A lone histidine sits among the many charged side chains of a largely helical site on the target, a DUF1090 domain-containing protein from Betaproteobacteria. All structures here are computed, and every effect on binding comes from a calculation rather than an experiment.

Target sequence: MKRSVWCLSAVLSVMALPAWADNPACQYRAAEIQNQINYARQHGNVHRERGLERALANVQMHCRDADLLRDVQEDIREQEEDIQERLDEIAEKRAEGRQDKVEKLEKKLERDRAKLEQLQDELKELQALGAQ

Starting binder: MTAKERFLNLVMENMKDFPERLRAQVRREFAKVRDPWELAYLVAEILLTYDFSDESHRILVEALKRFVESSDLSEGDKRELRAKIEEVEND

A model of the two together, with the target as the first chain:
């Protein structure tokens, strides 16, 4: 799951990749996944370790920086649509007098907006790593 | 039938009244699931994201708890997932 891998990764670009590196953002993501594997192994999270190992193999075989950018931009657009739909749903329930639903949906909206912010931060981080 | 297929069926049963776009989103996320940890994490995220009825929420949380505890996940994995389930219950 792309958001799960993204949410568990801290983007700290302390490693300088050579200027000739192929897909530098993908290579950074692979390094982050390796760090997560090491952490999961150290803490006895065996099934998480196995899932991360499969994710690492997939990144090593298929990841391209252009695809990372396109995917996160699509995720942002989809999240913006989800937020608009949530706002419409809140307006509908408010008009119906369903304050109990409005309050529950407003909590969901808060989570929706936090997810959008995370995606926007991911885009900035990919661009900073040189993704094109 | 795999655990992933059973959970997807249960989630879809509890999303019968949801718009098709949202049901399709969930199906796409399930297709990416590769292991029991990811399965449990995804179901927890679905519960936090979508507005289920109280009955559906209870059914899905109960199924999620049973899955985590009966799985061959390590105690470290189970501890992490229990904390996520508490987040779902406190939402």
């Amino acid at each position: 799951m792309k958001r799960s891998v993204w949410c568990l990764s801290a983007v700290l670009s302390v490693m300088a990749l050579p200027a000739w590196a192929d897909n530098p953002a993908c290579q950074y993501r692979a390094a982050e996944i390796q760090n997560q594997i090491n952490y999961a192994r150290q803490h006895g999270n065996v099934h998480r370790e196995r899932g991360l190992e499969r994710a690492l193999a997939n990144v090593q075989m298929h990841c391209r920086d252009a695809d990372l950018l396109r995917d996160v931009q699509e995720d942002i657009r989809e999240q913006e649509e989800d937020i608009q739909e949530r706002l419409d749903e809140i307006a509908e329930k408010r008009a119906e007098g369903r304050q109990d639903k409005v309050e529950k949906l407003e909590k969901k909206l808060e989570r929706d907006r936090a997810k959008l912010e995370q995606l926007q931060d991911e885009l900035k981080e990919l661009q900073a790593l040189g993704a094109q | 039938m795999t655990a992933k297929e059973r959970f997807l069926n249960l989630v879809m049963e509890n999303m019968k009244d949801f718009p098709e776009r949202l049901r399709a989103q969930v199906r796409r996320e399930f297709a990416k699931v590769r292991d029991p940890w990811e399965l449990a994490y995804l179901v927890a995220e679905i519960l936090l994201t979508y507005d289920f009825s109280d009955e559906s929420h209870r059914i899905l949380v109960e199924a999620l708890k049973r899955f985590v505890e009966s799985s061959d996940l390590s105690e470290g994995d189970k501890r992490e997932l229990r904390a996520k389930i508490e987040e779902v219950e406190n939402d």

Substitutions are always in the binder. Each variant is built on and compared with the reference, the best design so far.

## Variant 1

Binder R21 forms salt bridges with target D82 and E85, while binder W37 rests on target H47 and R48. What follows from R to Y at position 21 and W to E at position 37?

The variant underperforms badly in silico, with no reliable pose. Losing a charge pair and an aromatic surface together may leave too little to anchor it.

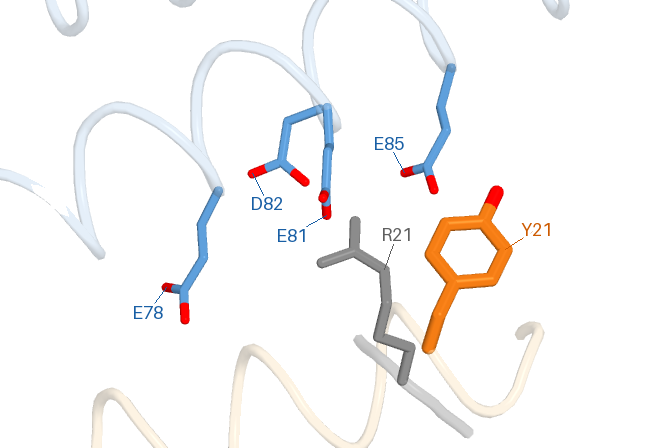
R to Y at position 21 near target D82 and E85, with the old side chain gray, the new one orange and target residues blue. These views use one predicted model apiece and draw its polar contacts as dashes; the discussion ignores those that don't recur across predictions.

## Variant 2

Binder D51 pairs with target K101 and K104, D72 hydrogen-bonds to target H47, and D77 to the backbone of target V46 and H47. How do D to T at position 51, D to P at position 72 and D to E at position 77 fare?

They rank worse. E77 reaches the target backbone at H47 and R48, but T51 and P72 only graze the target, so their lost polar contacts may be responsible.

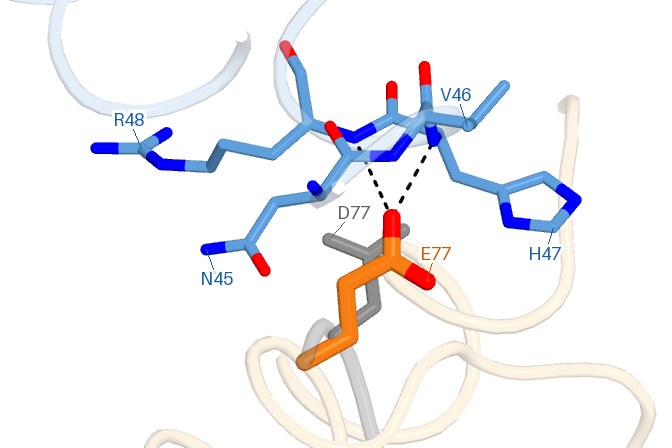
D to E at position 77, with target N45, V46, H47 and R48.

## Variant 3

Binder E45 bridges target R111 and K115, L73 lies against target H47, and L42 has no consistent partner. What about L to N at position 42, E to W at position 45 and L to I at position 73?

This is a far poorer predicted binder, and no trustworthy complex emerges. Tryptophan cannot replace the salt bridges, and asparagine might unsettle the binder's helix, but neither effect is isolated.

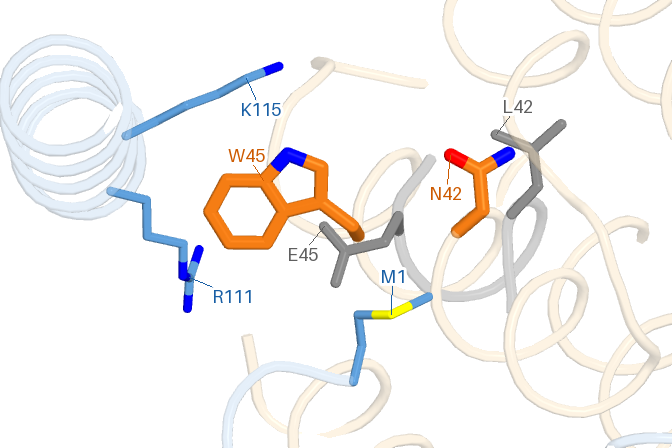
E to W at position 45 and L to N at position 42, with target R111 and K115.

## Variant 4

Binder R34 makes a backbone hydrogen bond to target R54, and T49 bonds to target R86 and K115. What do R to Y at position 34 and T to E at position 49 do?

The calculation strongly disfavors them and settles on no dependable pose. Glutamate at 49 might be repelled by target D112, though there are no contacts to confirm this.

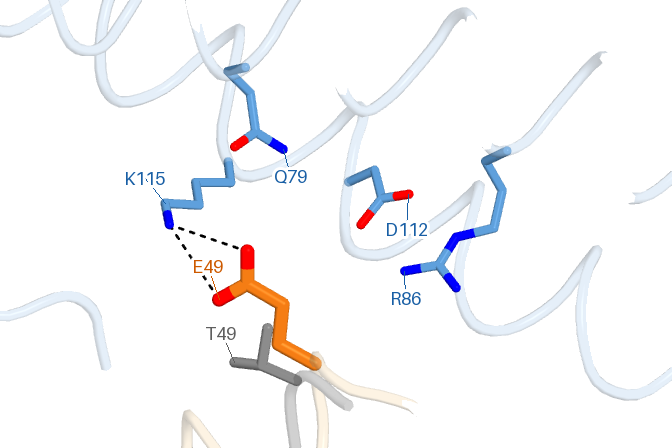
T to E at position 49, with target R86, D112 and K115.

## Variant 5

Binder W37 covers target H47 and R48, and D51 pairs with target K101 and K104 while sitting near the like-charged E89. How do W to Y at position 37 and D to S at position 51 compare?

The ranking is about the same, and the reference stays. Y37 still lies on target R48, and binder P36 takes up H47. S51 makes only faint contact, suggesting that the aspartate's salt bridges are dispensable here, perhaps offset by its repulsion from E89.

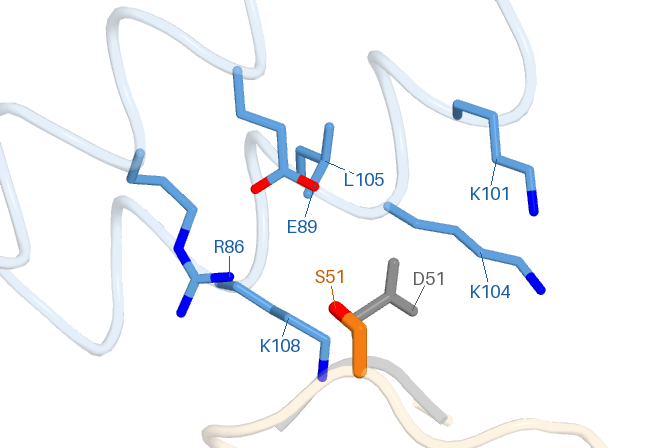
D to S at position 51, with target E89, K101, K104 and L105.

## Variant 6

The backbones of binder R34 and F52 bond to target R54 and K104 respectively, and G76 skims the target around G44. What comes of R to E at position 34, F to W at position 52 and G to S at position 76?

The modelled interface deteriorates. Both backbone bonds disappear and S76 finds no steady partner. E34 hardly reaches target R54, so opposite charge alone seems insufficient.

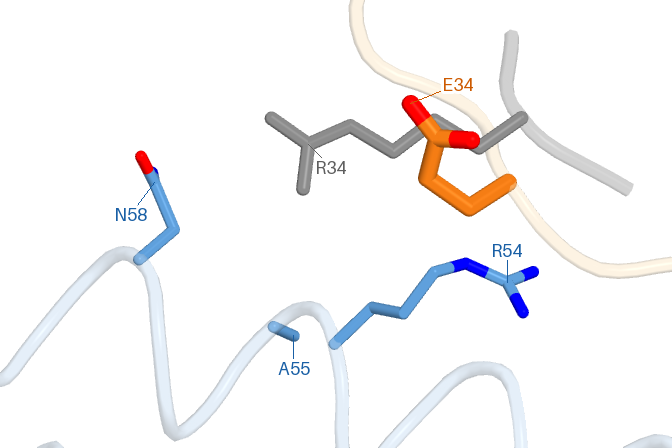
R to E at position 34, with target R54, A55 and N58.

## Variant 7

Binder D35 forms a salt bridge with target R54, and the backbone of Y50 bonds to target K108. What is the effect of D to N at position 35 and Y to A at position 50?

The pair ranks far worse. Neutral N35 lies against target H47 instead, and A50 scarcely meets K108. Weakening two separate patches at once probably explains the drop.

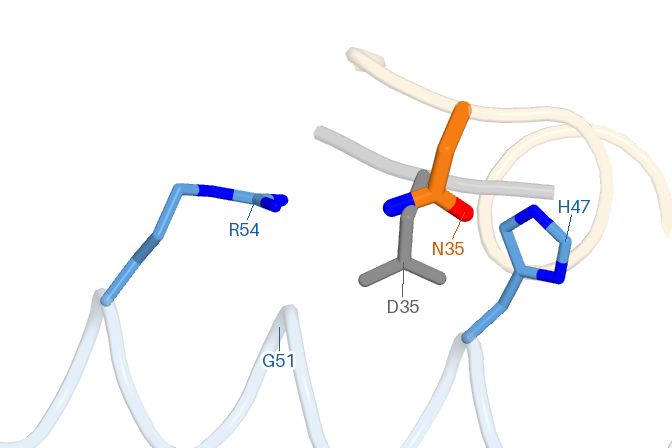
D to N at position 35, with target H47, G51 and R54.

## Variant 8

Binder Q25 hydrogen-bonds to target E78 and D82, T49 to target R86 and K115, and D77 to the target's N45 to H47 stretch. How do Q to R at position 25, T to H at position 49 and D to E at position 77 perform?

They outperform the reference in silico, and all three are carried forward. R25 forms a salt bridge with target D82, H49 packs against D82 and bonds to D112, and E77 bonds to N45. Arginine plausibly suits this acidic patch, but the credit cannot be divided, and E77 also appeared in the poorer variant 2.

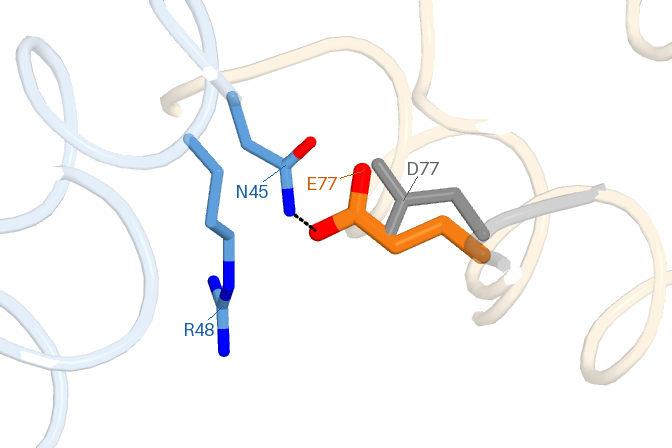
D to E at position 77 near target N45 and R48, with the old binder overlaid on the new pose.

## Variant 9

Binder R28 pairs with target E78, while R34 now rests on target G51 and A55, near the like-charged R48. What happens with R to K at position 28 and R to Q at position 34?

The result is a better predicted binder and becomes the reference. K28 holds no steady contact, but Q34 bonds to and lies along target R54, which also gains salt bridges from binder D35 and E38. Relieving repulsion may help, although tyrosine and glutamate at 34 came in poorer variants, so removing the charge is no guarantee.

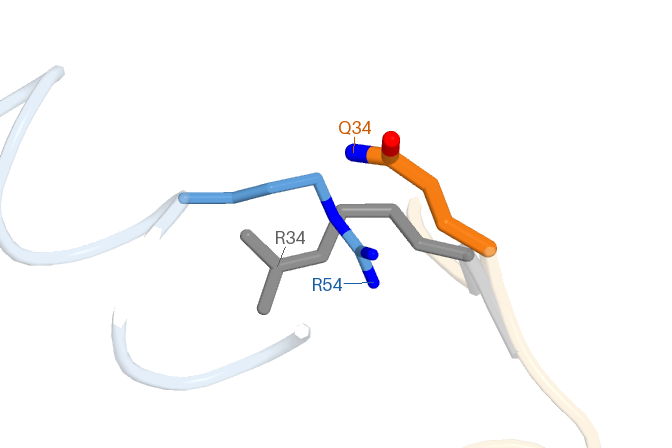
R to Q at position 34 near target R54, with the old binder overlaid on the new pose.

## Variant 10

Binder L48 lies against target R111 and bonds through its backbone to target K108, which also pairs with binder D91. How do L to D at position 48 and D to E at position 91 rank?

They rank far worse. Both new acids form salt bridges with target R111, while binder E87 loses its own. Those charges may not compensate for losing leucine's nonpolar packing.

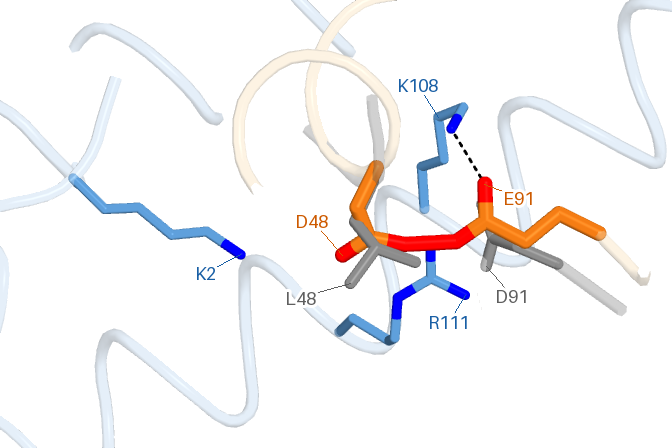
L to D at position 48 and D to E at position 91, with target K108 and R111.

## Variant 11

Binder L48 sits on target R111, and E80 hydrogen-bonds to target N45. What do L to F at position 48 and E to P at position 80 bring?

The modelled interface deteriorates sharply. F48 keeps leucine's contacts, P80 has no stable partner, and target R54 loses both salt bridges. Proline may distort its helix, or the larger ring may fit poorly.

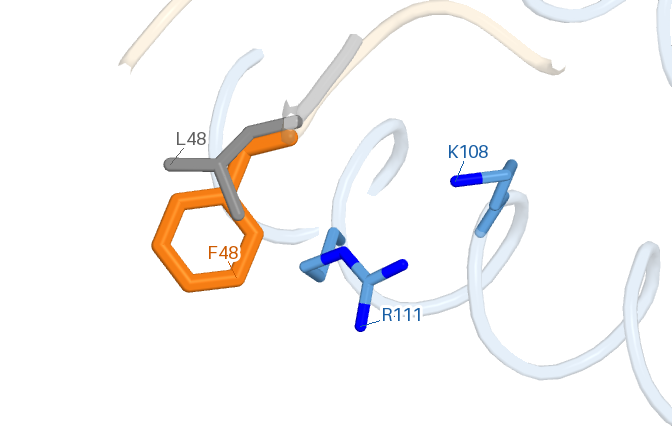
L to F at position 48, with target K108 and R111.

## Variant 12

Binder R25 pairs with target E78 and D82, E77 bonds to the target backbone from V46 to R48, and E80 to target N45. What about R to T at position 25, E to T at position 77 and E to M at position 80?

The variant is heavily disfavored by the calculation, and its placement is uncertain. Threonine probably lacks the reach and charge to replace either R25 or E77.

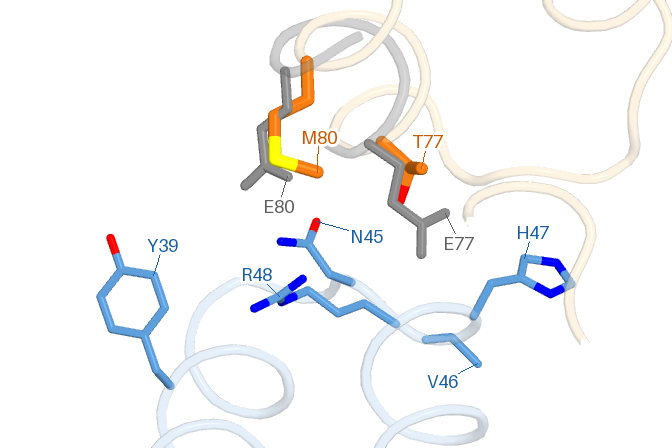
E to T at position 77 and E to M at position 80, with target N45 to R48.

## Variant 13

Binder R25 bridges target E78 and D82, P36 touches target H47, and W37 lies on target R48. How does the design respond to R to Y at position 25, P to Y at position 36 and W to D at position 37?

It underperforms by a wide margin, without a credible pose. As in variant 1, an arginine is lost and an acid replaces W37, so either change could be at fault, as could Y36.

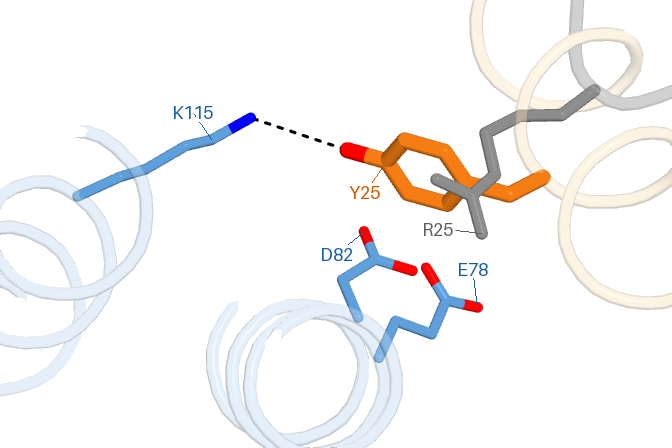
R to Y at position 25, with target E78, D82 and K115.

## Variant 14

Binder D51 pairs with target K101 and K104, S74 bonds to target G44 and N45, and E87 pairs with target R111. What results from D to Q at position 51, S to D at position 74 and E to D at position 87?

Predicted binding is much poorer. The pose shifts, all three new residues make little or no contact, and bonds to target R54 vanish. Since serine was tolerated at 51, the changes at 74 and 87 may matter more.

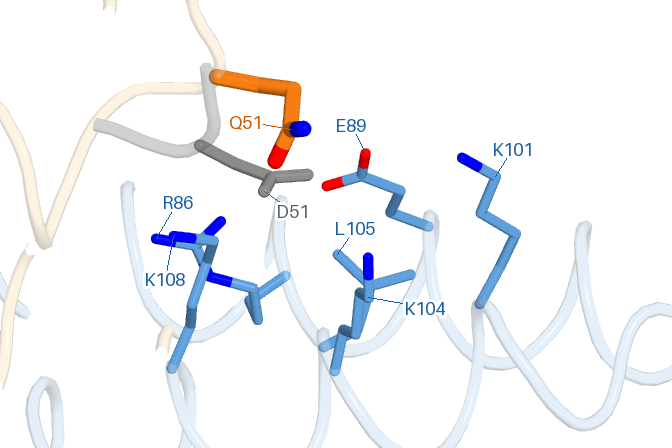
D to Q at position 51, with target E89, K101, K104 and K108.

## Variant 15

Binder Q34 and D35 both engage target R54, by a hydrogen bond and a salt bridge respectively. Where do Q to P at position 34 and D to S at position 35 leave the design?

It ranks far below the reference. P34 bonds to R54 through its backbone, but S35 only brushes it, and binder E38 turns to target R48. Together with variant 7, this suggests that position 35 needs its charge.

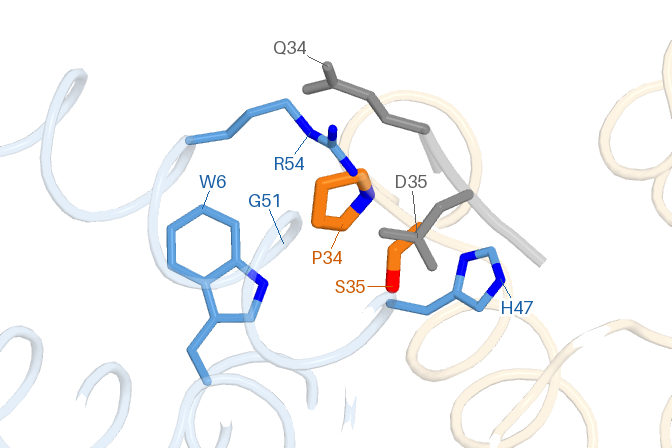
Q to P at position 34 and D to S at position 35, with target H47, G51 and R54.

## Variant 16

Binder E80 bonds to target N45, and K84 sits near the like-charged target R111. What is the effect of E to T at position 80 and K to E at position 84?

The calculation shows no clear preference, and neither is kept. Both new residues lack steady contacts, so these positions may contribute little, or a lost bond and a relieved repulsion may cancel.

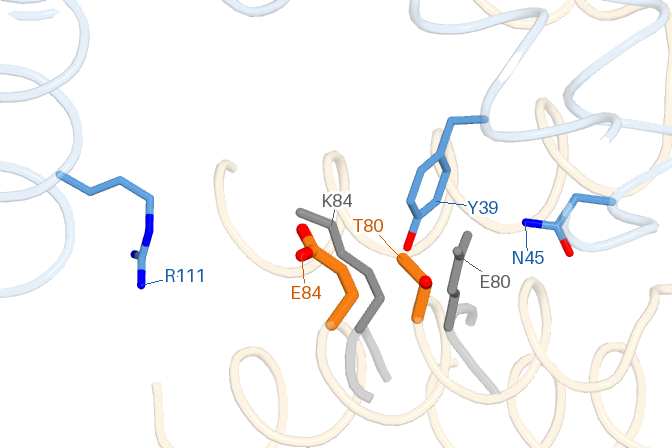
E to T at position 80 and K to E at position 84, with target N45 and R111.

## Variant 17

Binder L22 just grazes target E85, and Y41 has no consistent target contact. How do L to K at position 22 and Y to V at position 41 fare?

The modelled interface improves, and both are kept. K22 forms salt bridges with target E85 and E89, binder D51 no longer crowds E89, and binder E80 pairs with target R48. V41 makes no steady contact, so lysine is the likelier contributor, though it was not tested alone.

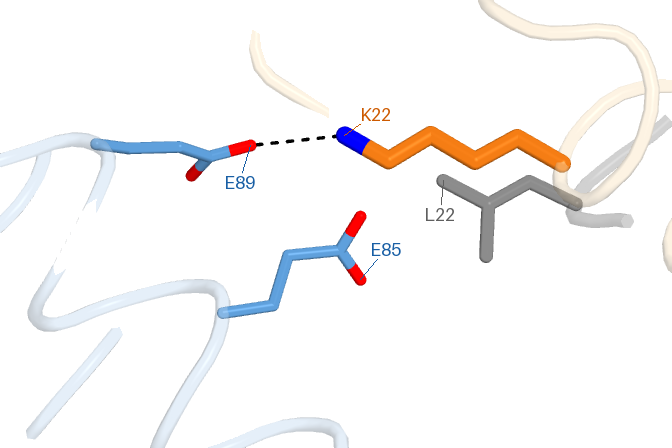
L to K at position 22, with target E85 and E89.

## The resulting design

Variant 17 is the best overall, combining the substitutions of variants 8, 9 and 17. It is a far better predicted binder than the start, with a confidently modelled interface.

Final binder: MTAKERFLNLVMENMKDFPERKRARVRKEFAKVQDPWELAVLVAEILLHYDFSDESHRILVEALKRFVESSDLSEGEKRELRAKIEEVEND

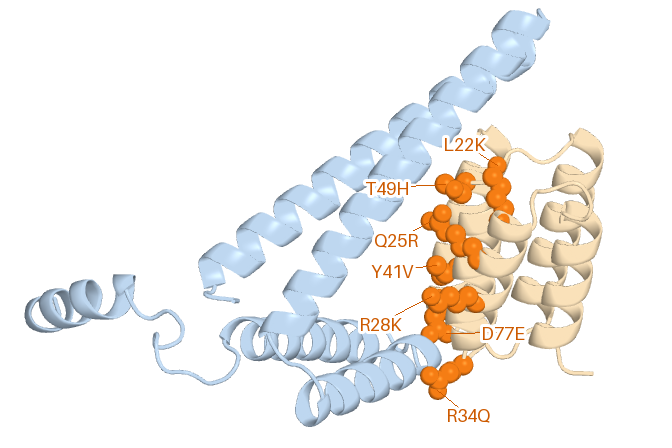
The final complex, with the target pale blue, the binder pale orange and side chains that differ from the start as orange spheres.

## What this target wants

The predictions favor charges matched patch by patch. Long basic side chains at binder positions 21, 22 and 25 meet the target's acidic D82, E85 and E89. Glutamine at 34 and acids at 35 and 38 surround target R54, while acids at 87 and 91 meet target R111 and K108.

Around the histidine, the models favor proline at 36 against target H47, an aromatic ring at 37 against R48, and an acid at 77 bonding to the target backbone. Elsewhere, leucine at 48 packs against target R111 and histidine at 49 bonds to R86. Positions 51, 80 and 84 appear to tolerate some change.

The calculations argue against neutralizing 35, removing the arginines at 21 or 25, placing acids at 37 or 48, and putting proline into the helix at 80. Each was tested alongside other substitutions, so these preferences remain inferences.